Designing a minibinder for ester cyclase

Target, ester cyclase: MNPGLHPSKVTAQFEPLIAAFPDWHWEIRNLTIEGDYLALHLRVTGTHRGTFQGVEPTGCRVTTSQFTLYHLVDGKFADVWDLVDTNSVIEQIEQGKAVL

Starting binder: MASERERRRLRMRAAVLRALVEQLETRLSRLEEAYRRDGVPNESVASLIRRVKLFFEAAEQAYVEAVEELRSLDEAERRQQ

Predicted starting complex, target first:
């Protein structure tokens, strides 16, 4: 219905996450299917080992959320939208003292 | 570099898709077991099984495509060395 703006372009700025957190790990928390859409809520974790948005590596473990939506058309995922809560990541690494 | 960014993107996609495939496989197995246990045809459950299978197959195909793209990028780099 809205083919002109793809949320993956919005989340492209978060691709440096894997570079800064090389052990980035996804766990599916919720999976919902409704019509031709599949929605995921993912819990993601990683260790801060590279500079991320100006914050030098802290070694801290972070936990945040990712949402992914798949649109199924003719047996294939025609569209994929991703959104990662990077504000939470920044808050955790800026504290530098996030308690385990 | 563009190829490093593309590799990171593909790795991220492949990892999420692998997790999705495993979750859909588990969900499908549970639904099929419940359907067999009932013994009486339940169209609502059968319809859900068909839909989950469609998503499972799509996820598997998307995963395979992401892995193949990663393999192609690795081969191209080796030839440049």

Every structure and binding outcome here comes from prediction, and none has been measured.

1. Problem: Will Ala62 to Arg, in the binder's second helix, give stronger predicted engagement? Solution: No, weaker. Ala62 only grazes target Phe77, and with arginine the binder has no reliable placement. A long, charged side chain may fit poorly beside that ring. The starting design remains the reference, the best so far.

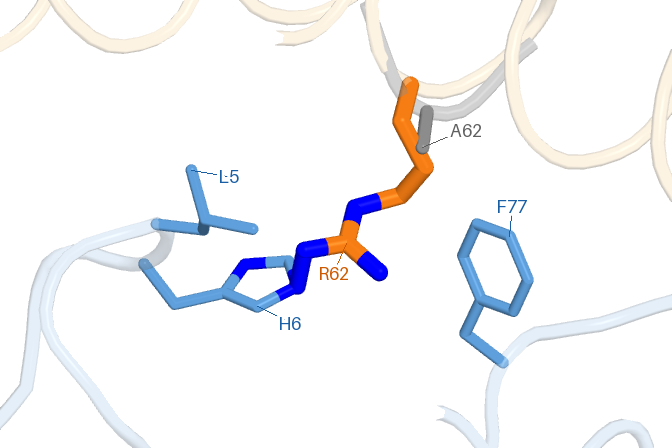
Ala62 to Arg near target Leu5, His6 and Phe77, with the old side chain gray, the new one orange and target residues blue. The close-ups each come from a single predicted structure, whose polar contacts are dashed; the text counts only contacts that most of the models share.

2. Problem: If Arg27 to Gly, Arg51 to Glu and Phe55 to Tyr are made together, does predicted binding suffer? Solution: Yes, severely. In the reference, first-helix Arg27 hydrogen-bonds to the backbone of target Leu31, while second-helix Arg51 and Phe55 both rest on target Ile33. The candidate's placement is uncertain, and no single substitution can be blamed.

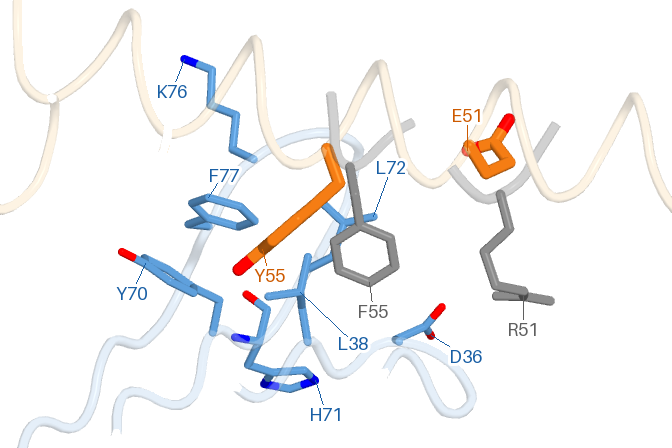
Phe55 to Tyr and Arg51 to Glu, overlaid on the reference pose, near target Asp36, Leu38, Leu72 and Phe77.

3. Problem: Is combining Ala15 to Trp, Leu20 to Val, Leu54 to Asn and Phe55 to Ala a step backward? Solution: Yes, predicted binding worsens greatly. Ala15 lies against target Trp26, Leu54 brushes target Leu72, and Leu20 and Phe55 share target Leu38 and Phe77. No dependable complex emerges, perhaps because shrinking Leu20 and Phe55 leaves that hydrophobic surface poorly covered.

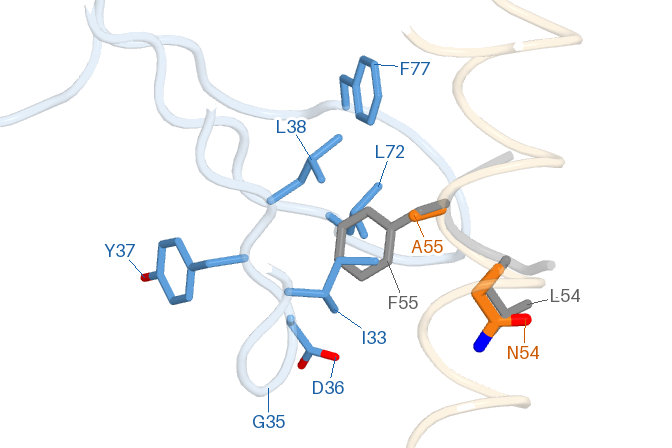
Phe55 to Ala and Leu54 to Asn near target Ile33, Leu38, Leu72 and Phe77.

4. Problem: Does Arg51 to Val strengthen predicted binding? Solution: No, it gets much weaker, with no clear docking position. Valine might seem a natural partner for target Ile33, which Arg51 leans on. However, it is short, favors helices less, and offers nothing polar to nearby target Asp36, any of which could matter.

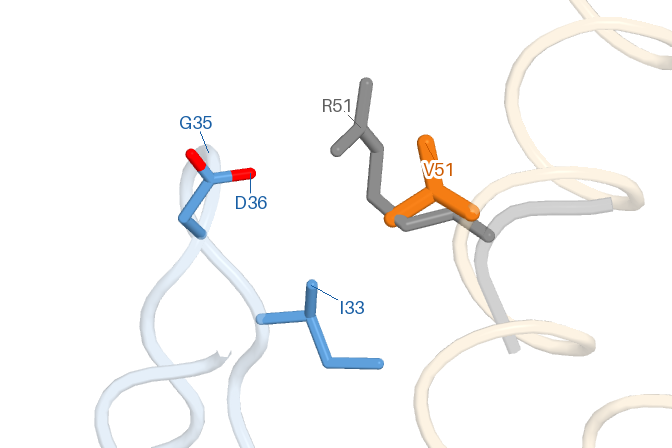
Arg51 to Val near target Ile33, Gly35 and Asp36.

5. Problem: Is predicted binding increased, decreased or unchanged by Phe55 to Leu? Solution: Sharply decreased. Phe55 nestles among target Ile33, Asp36, Tyr37, Leu38, Leu72 and Phe77. Leucine is also hydrophobic, yet the binder cannot be placed with confidence, suggesting that this site needs the ring's size and flat shape.

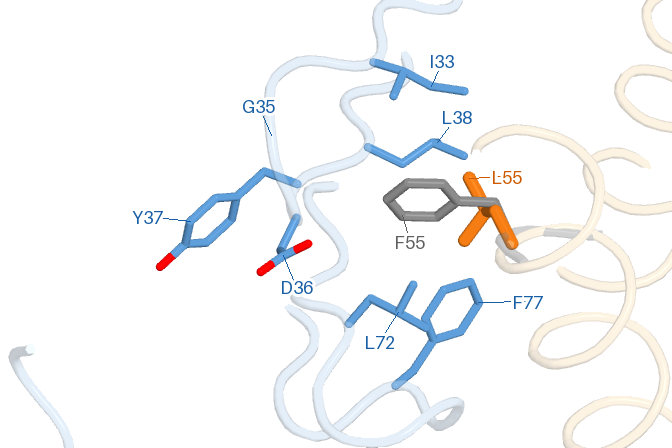
Phe55 to Leu, overlaid on the reference pose, near target Ile33, Leu38, Leu72 and Phe77.

6. Problem: Will Arg27 to Leu let the binder engage the target more strongly? Solution: No, less strongly in the prediction, and the pose becomes doubtful. Arg27 both lies against target Leu31 and hydrogen-bonds to its backbone. Leucine's side chain could supply the nonpolar contact, but not the bond.

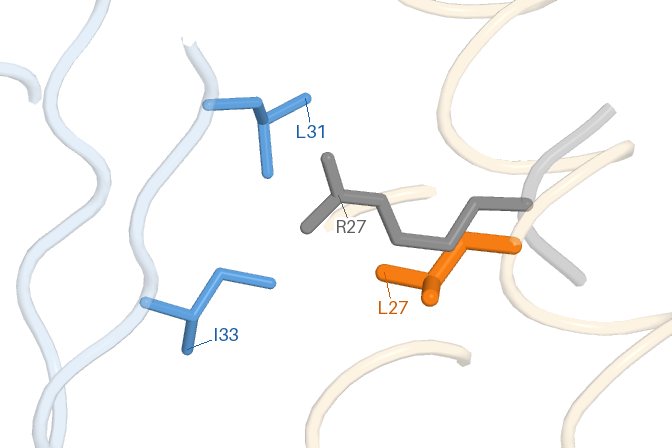
Arg27 to Leu near target Leu31 and Ile33.

7. Problem: If Ala58 to Met is made, does predicted binding suffer? Solution: Yes, heavily. Ala58 holds the second helix close to target Lys76 and Phe77. With methionine no trustworthy arrangement appears, probably because there is little room for a longer side chain.

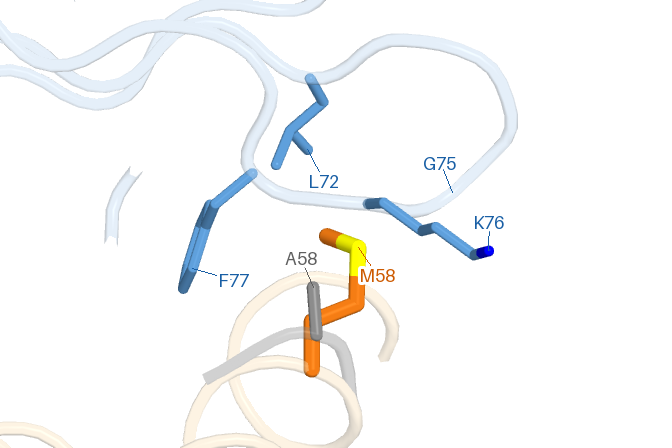
Ala58 to Met near target Leu72, Lys76 and Phe77.

8. Problem: Is Ala19 to Met a step backward? Solution: No, a predicted step forward. On the first helix, Ala19 scarcely reaches target Ile28, whereas methionine settles against target Trp26. Its flexible, nonpolar chain seems to fill available space beside the aromatic ring. This candidate becomes the reference.

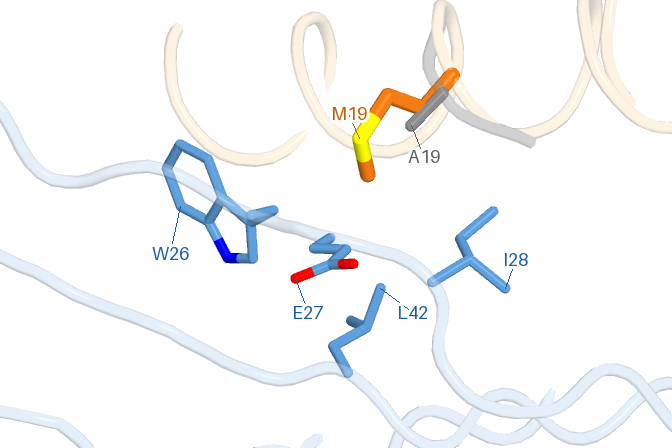
Ala19 to Met near target Trp26, Glu27 and Ile28.

9. Problem: Does Met12 to Lys strengthen predicted binding? Solution: No, it gets weaker. First-helix Met12 touches target Phe14, Ile18 and Trp26. Lysine gives up Phe14 but hydrogen-bonds to the backbone of target Pro22 and Trp24. Meanwhile, binder Ala15 loses target Trp26, and binder Leu17 loses target Tyr70 and Phe77. Here the new bonds apparently fail to repay the lost packing.

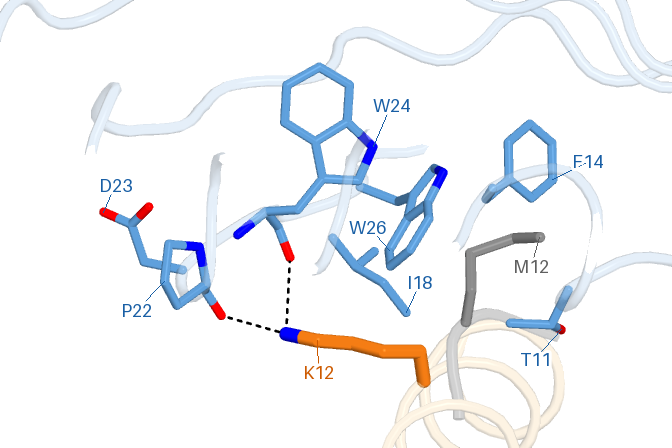
Met12 to Lys near target Phe14, Ile18, Pro22, Trp24 and Trp26.

10. Problem: Is predicted binding increased, decreased or unchanged by Arg27 to Ile? Solution: Greatly decreased. The binder shifts, and position 27 trades target Leu31 for Ile28. Binder Glu65 gains a salt bridge to target Lys76, but Arg5, Arg8 and Met12 lose contacts with target Glu15, Ile18 and Trp26, respectively. Arginine's reach may help keep the helix aligned.

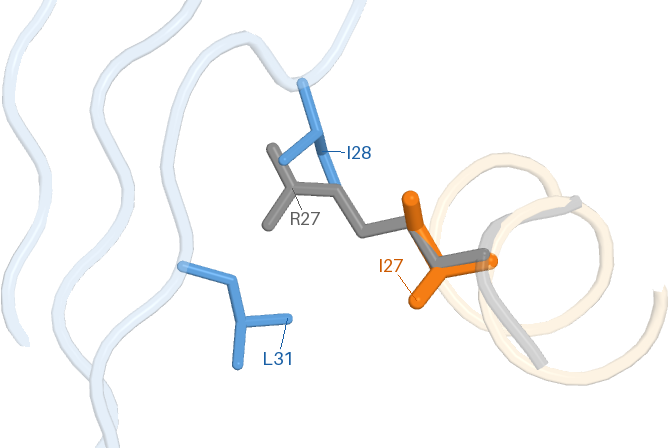
Arg27 to Ile near target Ile28 and Leu31, with the old binder overlaid on the new pose.

11. Problem: Will Met12 to Lys, Arg51 to Gln and Phe55 to His give stronger predicted engagement? Solution: No, far weaker, with no convincing pose. Smaller, more polar histidine in Phe55's hydrophobic site is a plausible cause, although the accompanying changes beside target Trp26 and Ile33 prevent a firm assignment.

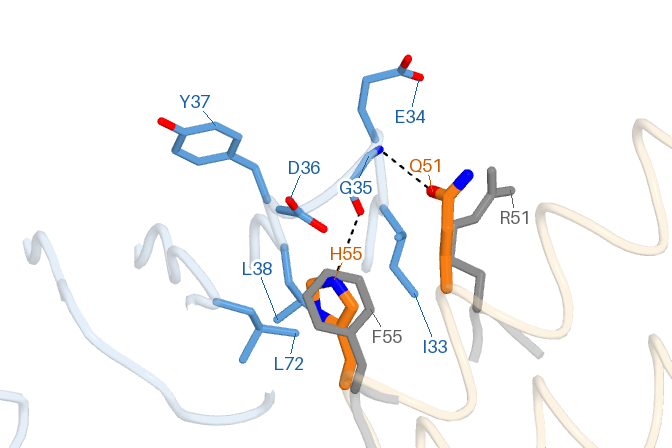
Phe55 to His and Arg51 to Gln near target Ile33, Asp36, Leu38 and Leu72.

12. Problem: If Arg5 to Ala, Leu20 to Gln, Gln23 to Trp and Arg51 to Tyr are made, does predicted binding suffer? Solution: Yes, badly, and the binder's position is unresolved. Arg5, Gln23 and Arg51 originally touch target Glu15, Ile28 and Ile33, respectively. Leu20 covers target Leu38, Leu40, Tyr70 and Phe77, where burying a polar amide could be especially costly.

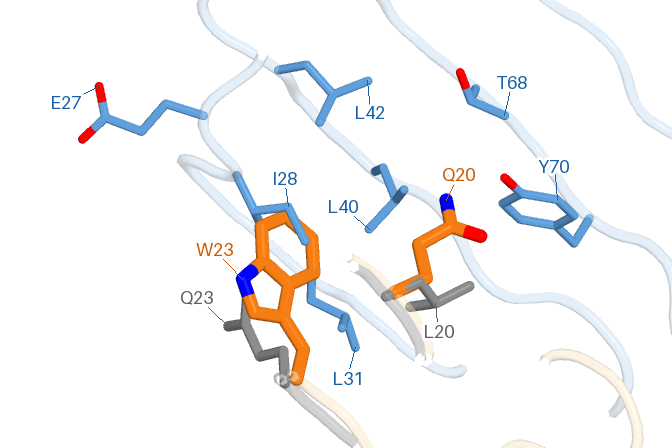
Leu20 to Gln and Gln23 to Trp, overlaid on the reference pose, near target Ile28, Leu31, Leu40 and Tyr70.

13. Problem: With Met19 now present, is Ala62 to Arg a step backward? Solution: Yes, a large predicted one. Alanine's faint contact with target Phe77 again gives way to an unreliable complex. That contact explains little, but the repeat suggests that arginine's bulk or charge is unwelcome here.

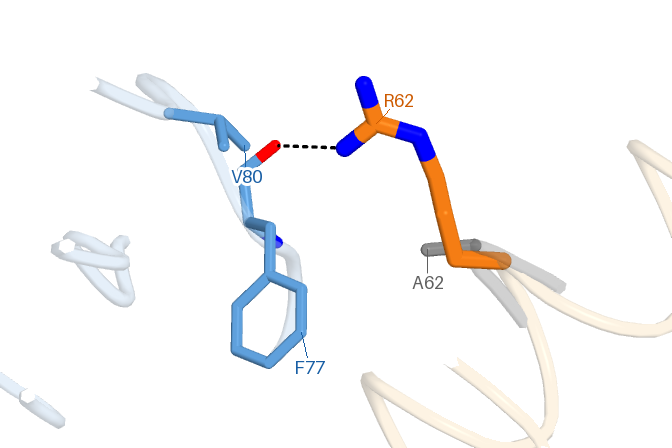
Ala62 to Arg near target Phe77 and Val80.

14. Problem: Do Met12 to Lys, Val16 to Tyr and Gln23 to Ala together strengthen predicted binding? Solution: Yes, they strengthen it. Tyr16 keeps valine's contact with target Trp26 and extends to target Tyr70, adding packing and a hydrogen bond. Lys12 again bonds to the backbone of target Pro22 and Trp24, while Ala23 largely withdraws from target Ile28. Since Lys12 alone is unfavorable, the gain apparently depends on one or both of its companions. This combination becomes the reference.

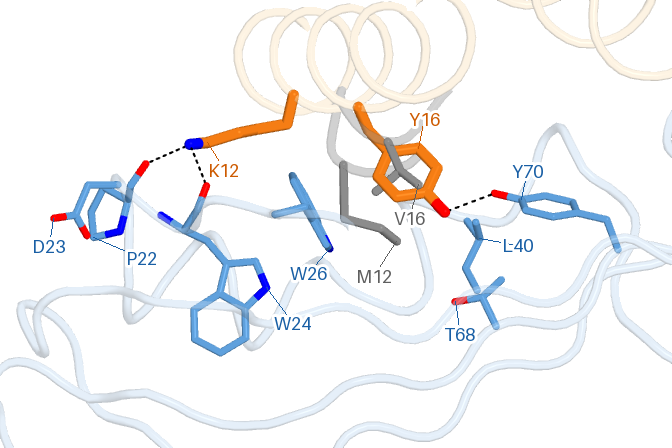
Met12 to Lys and Val16 to Tyr near target Pro22, Trp24, Trp26 and Tyr70.

15. Problem: Is predicted binding increased, decreased or unchanged by Arg8 to Gln, Arg9 to Pro, Met19 to Gly and Arg51 to Tyr? Solution: Greatly decreased. The reference's salt bridges from Arg8 to target Glu15 and from Arg51 to target Asp36 disappear, though Gln8 bonds to target Pro22's backbone. Gly19 gives up methionine's contact with target Trp26 and Glu27. Proline and glycine may also destabilize the first helix.

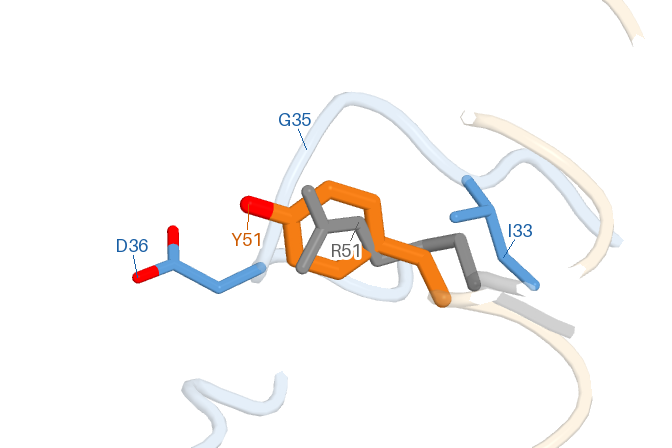
Arg51 to Tyr near target Ile33, Gly35 and Asp36.

16. Problem: Will Arg5 to Leu, Arg8 to Leu, Arg13 to Phe and Arg51 to Gln give stronger predicted engagement? Solution: Yes, stronger. Binder Leu5 extends beyond target Glu15 to Ile18 and Ala19, and Leu8 exchanges its salt bridge for contact with target Ile18 and Pro22. Phe13 spreads beyond target Thr11 to Leu5, Pro7 and Val10. Gln51 keeps the bond to target Gly35's backbone and now hydrogen-bonds to target Asp36. Broader nonpolar coverage plausibly outweighs losses such as Met19's contact with target Trp26, though individual contributions are unknown. This candidate becomes the reference.

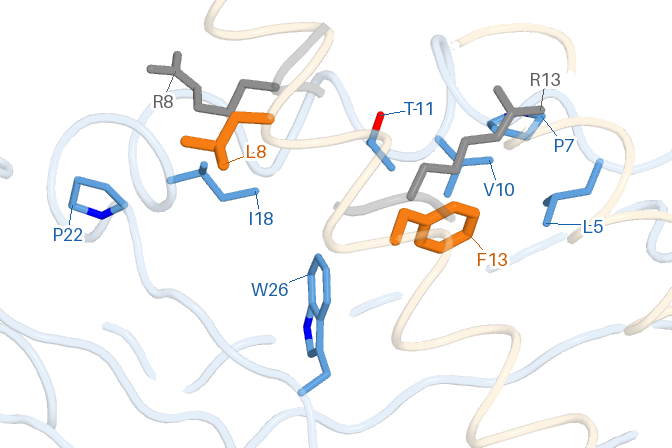
Arg13 to Phe and Arg8 to Leu near target Pro7, Val10, Ile18 and Pro22.

17. Problem: If Ala23 to Pro is made, does predicted binding suffer? Solution: Yes, greatly. Proline meets target Leu31 more fully than alanine does, but it cannot donate the backbone hydrogen bond a helix needs. Distortion could explain why binder Tyr16 loses target Leu40 and Lys12 loses target Trp24, even as other contacts return.

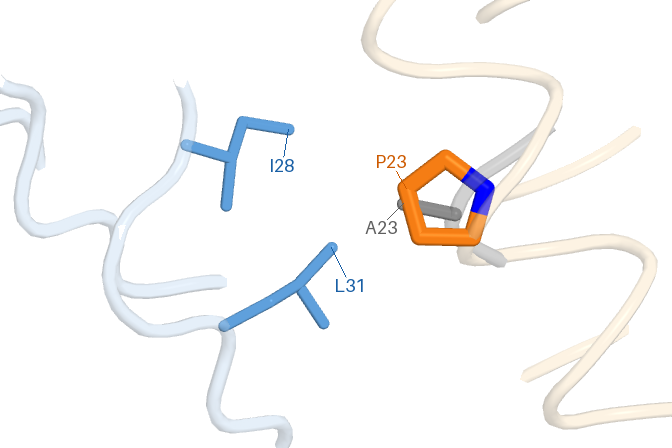
Ala23 to Pro near target Ile28 and Leu31.

18. Problem: Is combining Leu5 to Lys, Leu24 to Trp and Gln61 to Ile a step backward? Solution: Yes, predicted binding worsens markedly. Trp24 reaches past target Leu31 to Ile33 and Leu38, and Ile61 closes on target Lys76. However, Lys5 abandons target Ile18 and Ala19, and binder Arg9 loses hydrogen bonds to target Ser8 and Thr11. The added bulk apparently cannot offset a loosened start to the first helix.

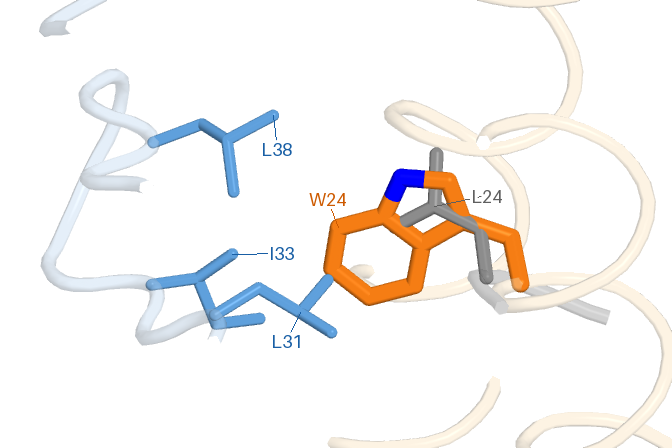
Leu24 to Trp near target Leu31, Ile33 and Leu38.

The best design is candidate 16, which also carries the substitutions of candidates 8 and 14. It has a confidently modelled interface and is predicted to bind far better than the start.

Final binder: MASELERLRLRKFAAYLRMLVEALETRLSRLEEAYRRDGVPNESVASLIRQVKLFFEAAEQAYVEAVEELRSLDEAERRQQ

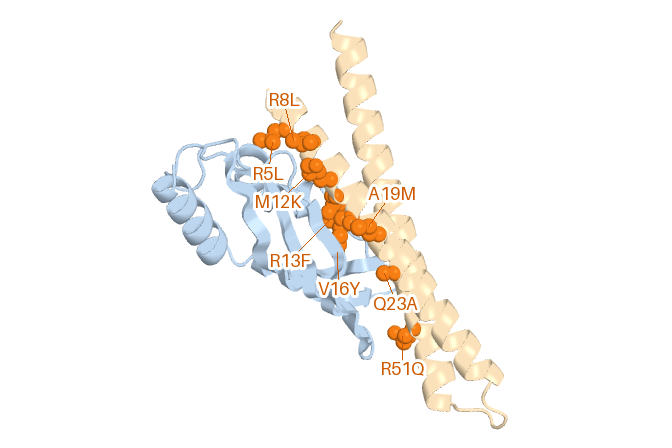
The final complex, with the target pale blue, the binder pale orange and side chains that differ from the start as orange spheres.

The predictions favor a hydrophobic center, with binder Phe55 and Leu20 covering target Leu38 and Phe77. Phe55 has the firmer evidence, since even leucine is a poor replacement. Nearby, they favor small alanines at binder positions 58 and 62, and Arg27 beside target Leu31.

Along the first helix, they favor methionine at 19 and, as groups, Lys12, Tyr16 and Ala23, then Leu5, Leu8 and Phe13 together with second-helix Gln51. These provide nonpolar cover for target Pro7, Ile18 and Trp26, and a hydrogen bond to target Tyr70. Position 51 appears to suit a long polar side chain that can bond to target Gly35 and Asp36.

The predictions disfavor proline within the first helix, methionine at 58, arginine at 62, aliphatic replacements at 27 or 51, and Lys12 introduced alone.